# Reshaping a nanobody's interface with a cupin domain

The target is a cupin type-2 domain-containing protein from Streptomycetaceae.

Target sequence: MKVFRLDDLEAERSANQGAYLRFLTERNMSAGLYALSPGDQDTQQPHAQDEVYLVMSGRASITVGTETTHVARGTVVYVPAGVPHRFHHITEELRVMVVFSPPEA

Starting nanobody (VHH), numbered sequentially along the chain: QVQLQESGGGLVQAGGSLRLSCAASGNVSNIVYSGWYRQAPGKEREFVAGIDSGGITYYADSVKGRFTISRDNAKNTVYLQMNSLKPEDTAVYYCAVWVADPDDPDIWDAYWGQGTQVTVSS

Modelled complex:
């Protein structure tokens, strides 16, 4: 059993001064914590993996393929493998947990 | 508007190779991502390979090491080299591109090819 606390993960991500912290890698999945501030450009690229985002805090929009929606705390977004996506119009500090299947390379 | 023309599909024996081409024409300057997808009968369409505007490539695990995506910017053409083909690779292969709106880079339109049949016999 592996157990993580979001407060501890955020502290680790912040201490490393990175936008992204991968905290779990297993045979069939990986997971990470992603952070964006108002005015940041989301430069992430399409992934070969299926993705699920859980918005833990903040407010923004996301575009997935040709679809756009608002996101806030509690929003869950599925992104199919190979479909481009971007968070944008970030109005509050965004913290997002992401799960990939299969694992990130 | 972007128009896509696919070519290179066909029938091939297991272990063989094919090269798919996707030629893009029209307003091609705002393409942010190009990809190959496939759909076998009775299955959902799945991602195969992709290439972004910076030339970074992405592969589904099922094709990694056997398929290679590449781009010729002078011809606005994306290629899929398919080696060591298996019967499980039998599908209609589609190319797609995402194009950013020139007035708002956060709005994208998708354009799809008509598909090309790839059949791998044992």

Every structure here is computed, and every statement about binding is a prediction from scoring a modeled interface, not a measurement.

## CDR3 and its neighbors around target Pro84

The first mutant makes the substitutions I107L/W108L in the binder's CDR3. Ile107 has no lasting contact with the target, while Trp108 lies across target Thr63, Pro84, His85 and Arg86. Predicted affinity increases, and this mutant becomes the current lead. Leu107 grazes target Thr63 and Thr68, Leu108 packs only against Pro84, and binder Tyr58 loosens its hold on target Gln45 and Pro46. With less packing than before, the contacts do not explain the gain.

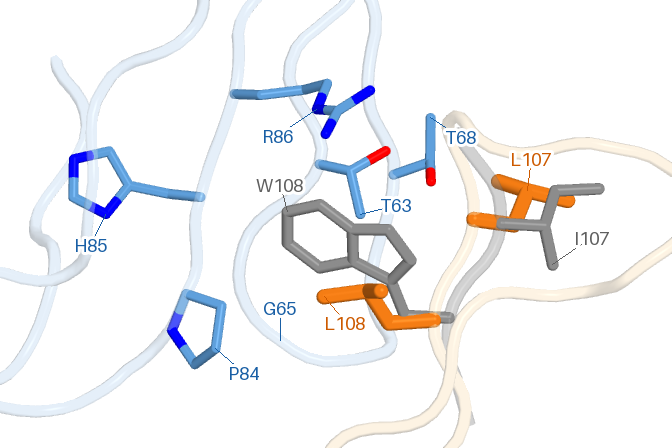
I107L/W108L is shown near target Thr63, Thr68, Pro84 and Arg86, with old side chains in gray, new ones in orange and target residues in blue. The close-ups each come from a single predicted structure, whose polar contacts are dashed; the text goes by what most predictions agree on, which may be fewer bonds.

Next comes W98T/P105Q. Binder Trp98 rests against target Gly65 and Pro84, and binder Pro105 just reaches target Arg86. The predicted loss is large, and the nanobody cannot be placed reliably on the target. Threonine probably cannot cover the surface that the broad indole ring does, though Gln105 may contribute.

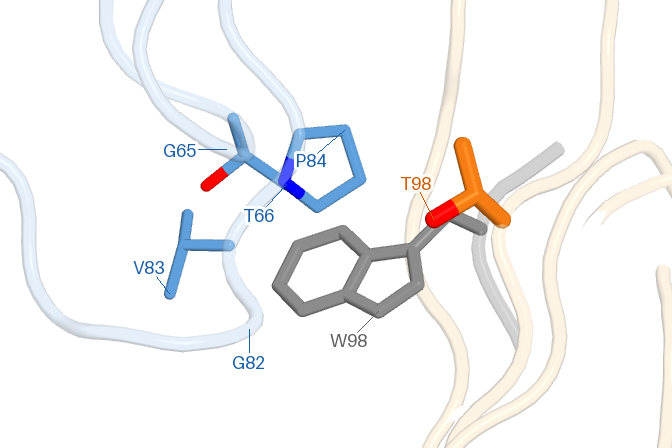
W98T is overlaid on the lead's pose beside target Gly65, Val83 and Pro84.

D52N/P105R/L108V alters the light contact of CDR2's Asp52 with target Gln45, that of Pro105 with target Arg86, and the packing of Leu108 against target Pro84. Predicted affinity is much lower, with no dependable model of the complex. Valine may be too short to reach Pro84, and the new arginine may be repelled by Arg86.

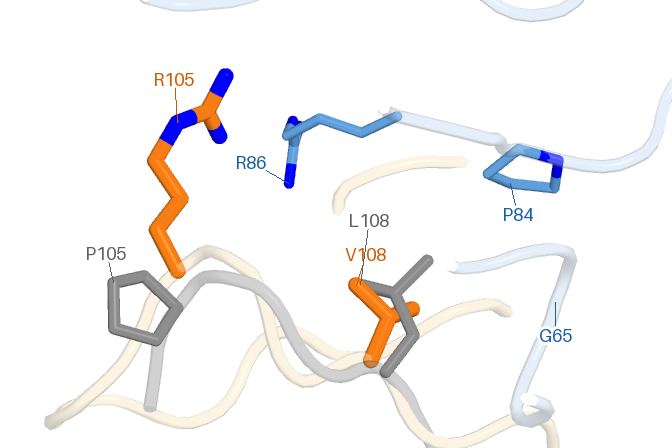
P105R and L108V appear with target Gly65, Pro84 and Arg86.

D52W/P105G/L108S changes the same three contacts in a different way. It is far inferior by the score, and its binding geometry is uncertain. Each substitution has a plausible cost: tryptophan adds bulk near target Gln45, glycine loosens the loop, and serine gives up nonpolar surface.

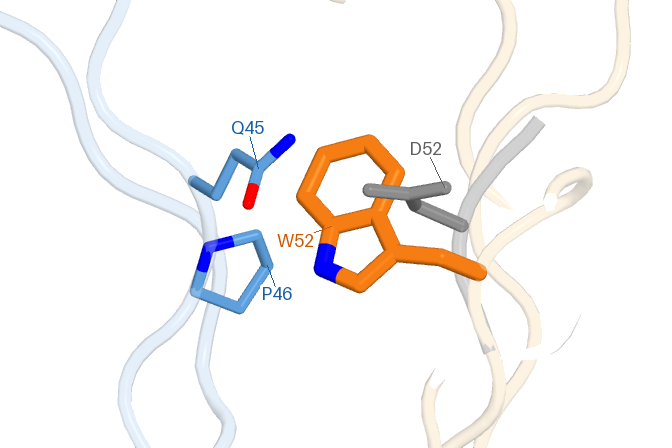
D52W is drawn beside target Gln45 and Pro46.

Y33S/Y58G replaces two binder tyrosines. Tyr33 in CDR1 sits against target Pro46 and Pro84, while Tyr58 in CDR2 skims target Gln45 and Pro46. The pair is predicted to impair binding severely, and no clear docking emerges. Aromatic rings stack well against proline, so the loss of Tyr33 is a likely cause, although it is not tested alone.

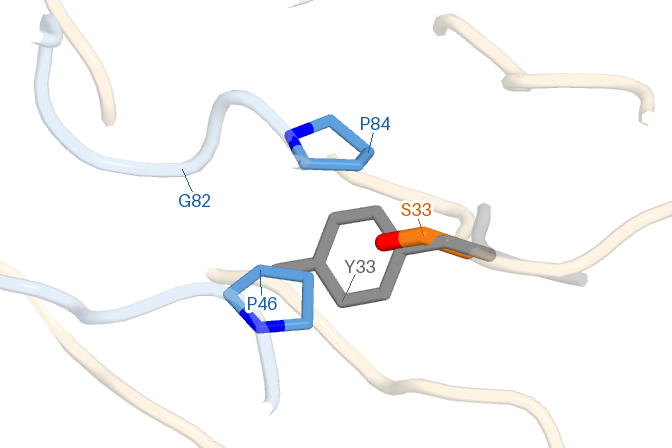
Y33S is shown with target Pro46, Gly82 and Pro84.

In W98E/L108P, both original residues press on target Pro84, and Trp98 also covers target Gly65. Predicted affinity decreases sharply, leaving no trustworthy contacts to inspect. Glutamate would bring a charge to a largely nonpolar patch, and proline could distort the CDR3 backbone.

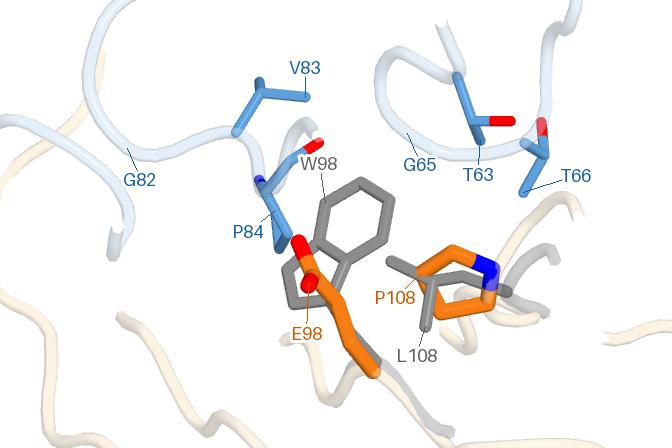
W98E/L108P is overlaid on the lead's pose near target Gly65, Val83 and Pro84.

## The target's Arg86 strand and Pro46 loop

Y58Q/D106E/A110K includes binder Asp106, which forms a salt bridge with target Arg86, a backbone hydrogen bond with Thr63 and a packing contact with His88. Tyr58 skims the target's Pro46 loop, and Ala110 brushes target Thr66. A large predicted loss follows, with the complex poorly defined. Glutamate keeps the charge, so its extra length may upset the fit, but the other two substitutions could also be responsible.

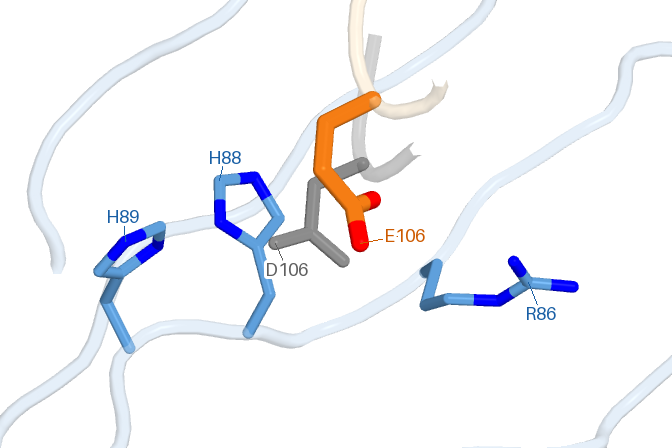
D106E appears beside target Arg86, His88 and His89.

Y33R/D106G/L108Y changes that same aspartate along with two binder residues lying against target Pro84. Predicted affinity is far lower, and the model settles on no convincing arrangement. Glycine cannot form the salt bridge, and arginine is probably a poor replacement for a ring set against two prolines.

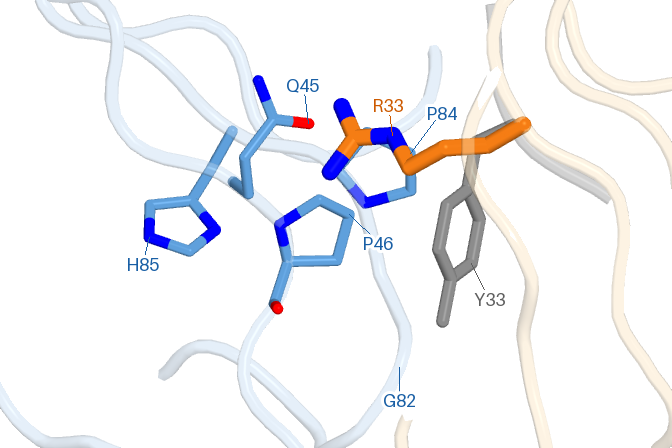
Y33R is overlaid on the lead's pose among target Pro46, Gly82 and Pro84.

V32I/Y58R/V99R replaces two valines that make no regular target contact, together with Tyr58 and its faint contact with target Gln45 and Pro46. The result is a predicted gain, and all three substitutions pass into the current lead. Arg58 donates a hydrogen bond to the backbone of target Pro46, while Ile32 and Arg99 stay clear of the target. That bond may be worth more than a loosely placed ring, though indirect effects on loop shape cannot be excluded.

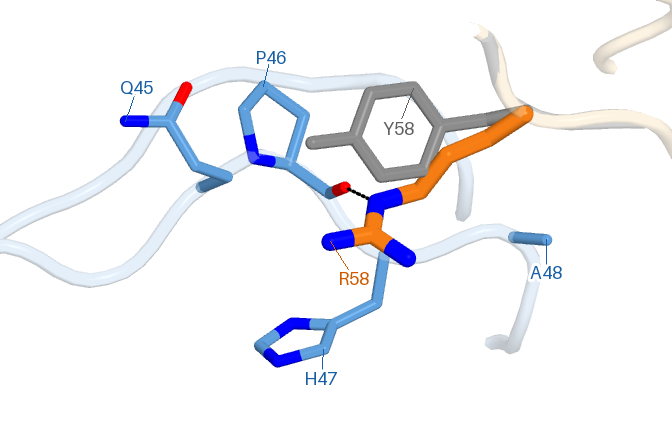
Y58R is shown along target Gln45, Pro46, His47 and Ala48.

D52E/P105F/D109S acts on Asp52, which now packs against target Gln45, and on Pro105 and Asp109, which graze target Arg86 and Thr66 respectively. Predicted affinity decreases. Glu52 and Ser109 keep their predecessors' contacts, and Phe105 packs more fully against Arg86, so the contacts offer no clear explanation. Proline may help by holding CDR3 in shape.

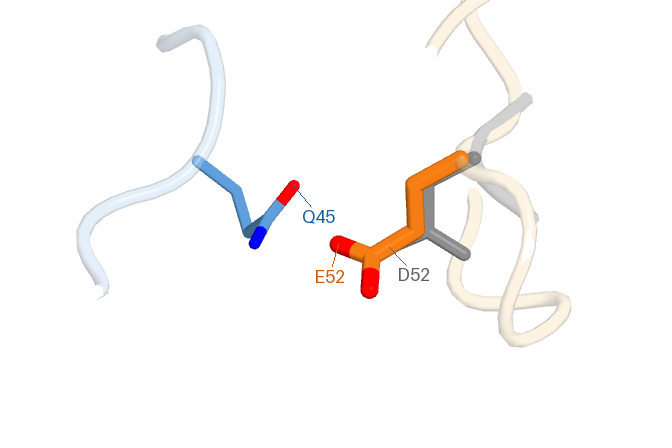
D52E is drawn with target Gln45.

D106R/L108N replaces the binder's salt-bridge partner for target Arg86 and its leucine on target Pro84. This mutant is far inferior to the current lead by the score, and its placement is unreliable. The charge reversal probably sets two arginines against each other, while asparagine puts a polar amide on a nonpolar ring.

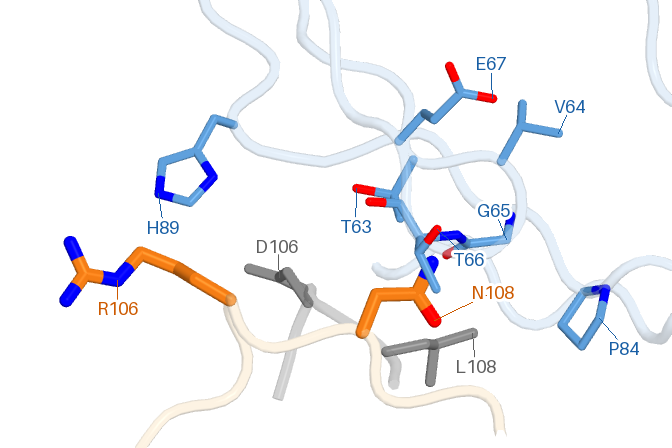
D106R/L108N is overlaid on the lead's pose near target Thr63, Gly65, Pro84 and His89.

N30G/S34T/R58N changes two CDR1 residues with no persistent target contact, plus the arginine bonded to the backbone of target Pro46. Predicted affinity is higher, making this the current lead. Gly30 and Thr34 remain off the target, and Asn58 preserves the hydrogen bond. This suggests that the bond needs neither a long side chain nor a positive charge, but the contacts do not reveal the source of the gain.

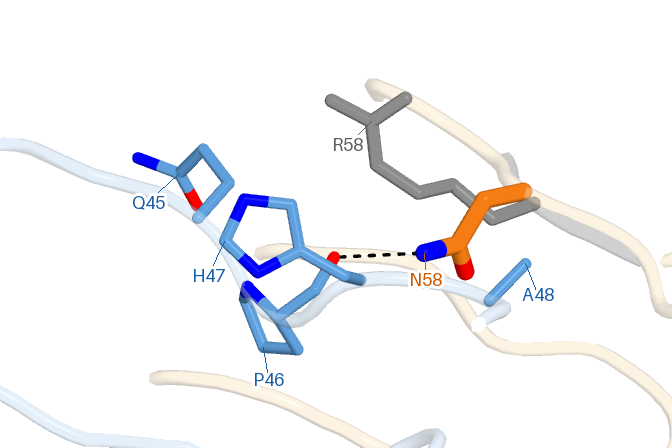
R58N appears along target Gln45, Pro46, His47 and Ala48.

## The target's Pro84 patch and its rim

D52H/L108E alters Asp52, in slight contact with target Gln45, and Leu108, seated on target Pro84. Predicted affinity decreases steeply, and the model yields no credible complex. Burying a carboxylate against proline is likely to be costly, although His52 may share the blame.

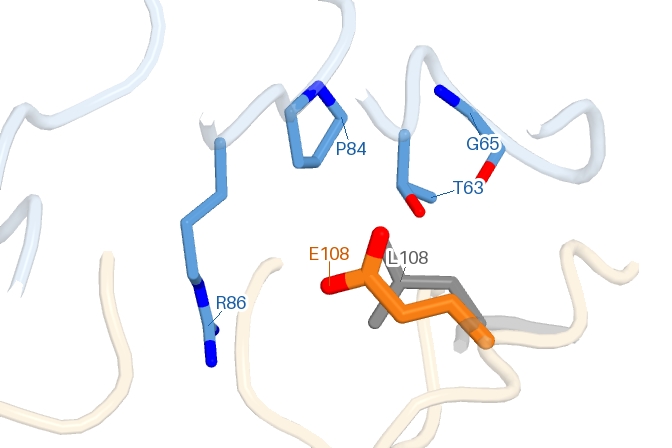
L108E is overlaid on the lead's pose beside target Thr63, Gly65, Pro84 and Arg86.

I32V/N58F/L108W restores two starting residues and puts a ring at position 58. In the current lead, Ile32 grazes target Pro84, Leu108 packs against it, and Asn58 bonds to target Pro46. The combination is predicted to impair binding.

Val32 loses touch with the target, and Phe58 trades the hydrogen bond for packing against target Gln45. Trp108 spreads over target Thr63, Gly65, Pro84, His85 and Arg86, but binder Trp98 loses its packing with target Val83, and Asp106 loses its backbone bond with target Thr63. The large indole may be displacing its neighbors.

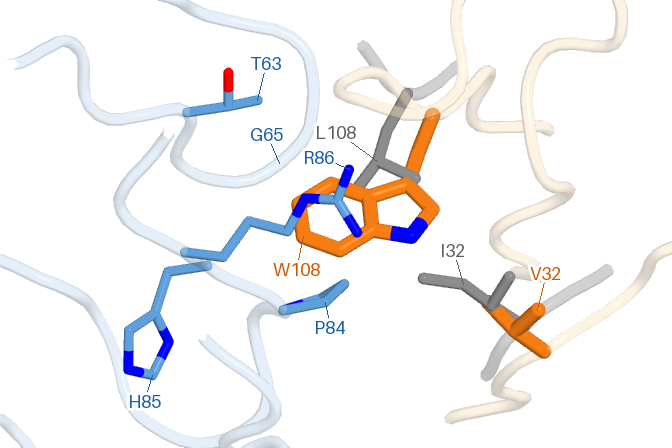
I32V and L108W are shown with target Thr63, Gly65, Pro84, His85 and Arg86.

Y33E/L107M/L108V changes three packing residues: Tyr33 on target Pro46, Gly82 and Pro84, Leu107 now on target Thr68, and Leu108 on target Pro84. The predicted loss is large, with no well-defined binding mode. Replacing the ring with a charge while shortening Leu108 probably strips away much of the nonpolar cover on the prolines.

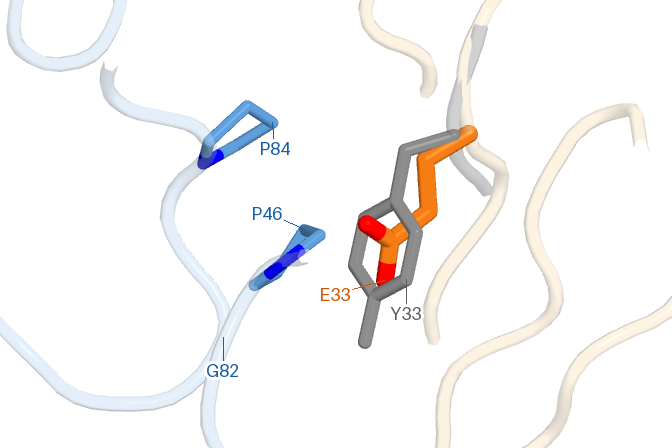
Y33E is overlaid on the lead's pose beside target Pro46, Gly82 and Pro84.

I32L/Y33D/L107I replaces the same tyrosine and exchanges isomers at Ile32, near target Pro84, and Leu107, on target Thr68. Predicted affinity is much lower, and the nanobody's position is again uncertain. Y33D is the most drastic chemical change and the likeliest cause, in keeping with every other mutant that removes this ring.

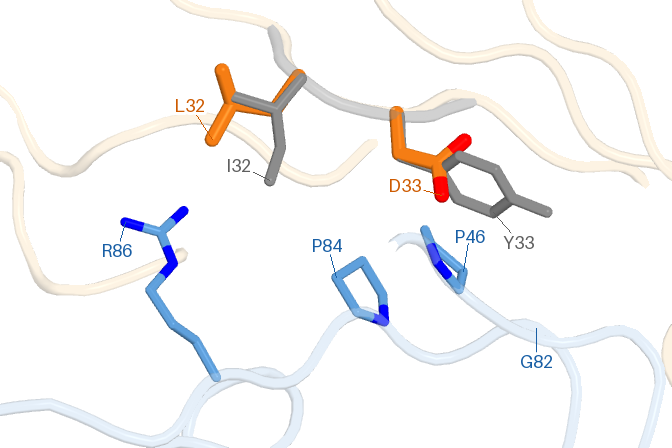
I32L and Y33D are overlaid on the lead's pose near target Pro46, Gly82, Pro84 and Arg86.

D52N/L108W/A110G changes Leu108 on target Pro84 and two glancing contacts, Asp52 with target Gln45 and Ala110 with target Thr66. The mutant is inferior by the score. Asn52 gains a hydrogen bond to Gln45, Gly110 still brushes Thr66, and Trp108 regains its broad footprint. However, binder Trp98 again loses its packing with target Val83, which supports the idea that tryptophan at 108 crowds it. Added flexibility from glycine may also matter.

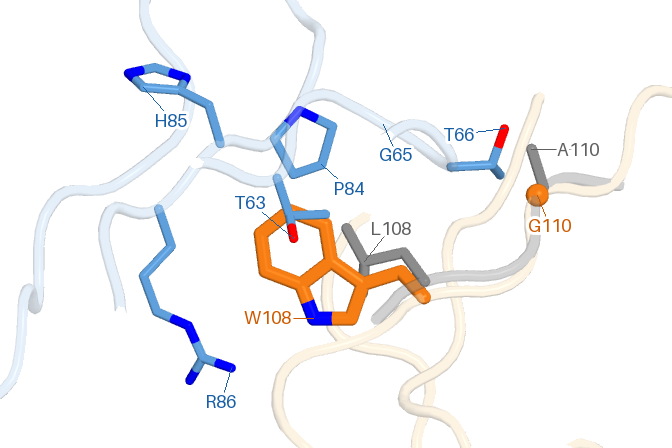
L108W and A110G appear with target Thr63, Gly65, Thr66, Pro84 and Arg86.

## The interface as a whole

The best design is the lead established by N30G/S34T/R58N. Relative to the start it carries N30G/V32I/S34T/Y58N/V99R/I107L/W108L. Its predicted affinity is far higher, and its interface is modeled with confidence.

Final sequence: QVQLQESGGGLVQAGGSLRLSCAASGNVSGIIYTGWYRQAPGKEREFVAGIDSGGITNYADSVKGRFTISRDNAKNTVYLQMNSLKPEDTAVYYCAVWRADPDDPDLLDAYWGQGTQVTVSS

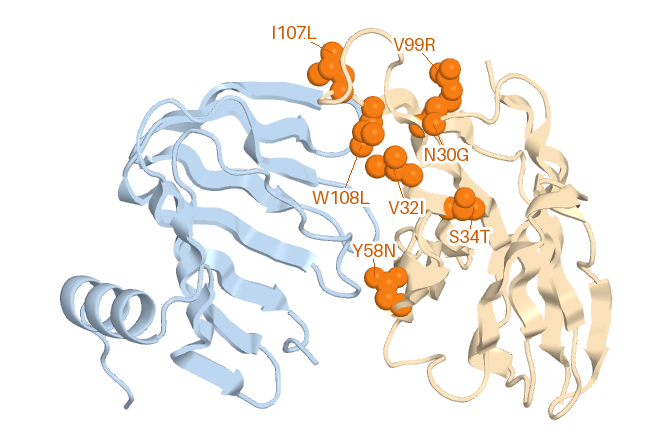
The final complex shows the target in pale blue and the binder in pale orange, with side chains that differ from the start as orange spheres.

The predictions favor a binder that surrounds target Pro84 with aromatic and aliphatic side chains. Tyr33 covers target Pro46, Gly82 and Pro84, Trp98 covers target Gly65, Val83 and Pro84, and Leu108 completes the cluster, with Leu107 alongside on target Thr68. Designs with leucine at 108 fare better than those with tryptophan, despite the latter's wider contact. Two framework residues, never varied, extend the surface: Tyr37 bonds to the backbone of target Gly82, and Phe47 lies against target Ala48, Ala81 and Gly82.

Around this cluster, the predictions favor well-placed polar groups. Binder Asp106 pairs with target Arg86 and also engages Thr63 and His88, while the backbone of Pro105 bonds to target Arg86. At binder position 58, the preferred residues are hydrogen-bond donors that reach the backbone of target Pro46, as asparagine and arginine do. Glutamine, tried only alongside D106E/A110K, remains an open question.

Because every mutant combines substitutions, these preferences are inferences. They advise against removing the rings at binder positions 33 and 98, replacing Pro105 or Asp106, or exchanging Leu108 for something smaller, bulkier, polar or charged.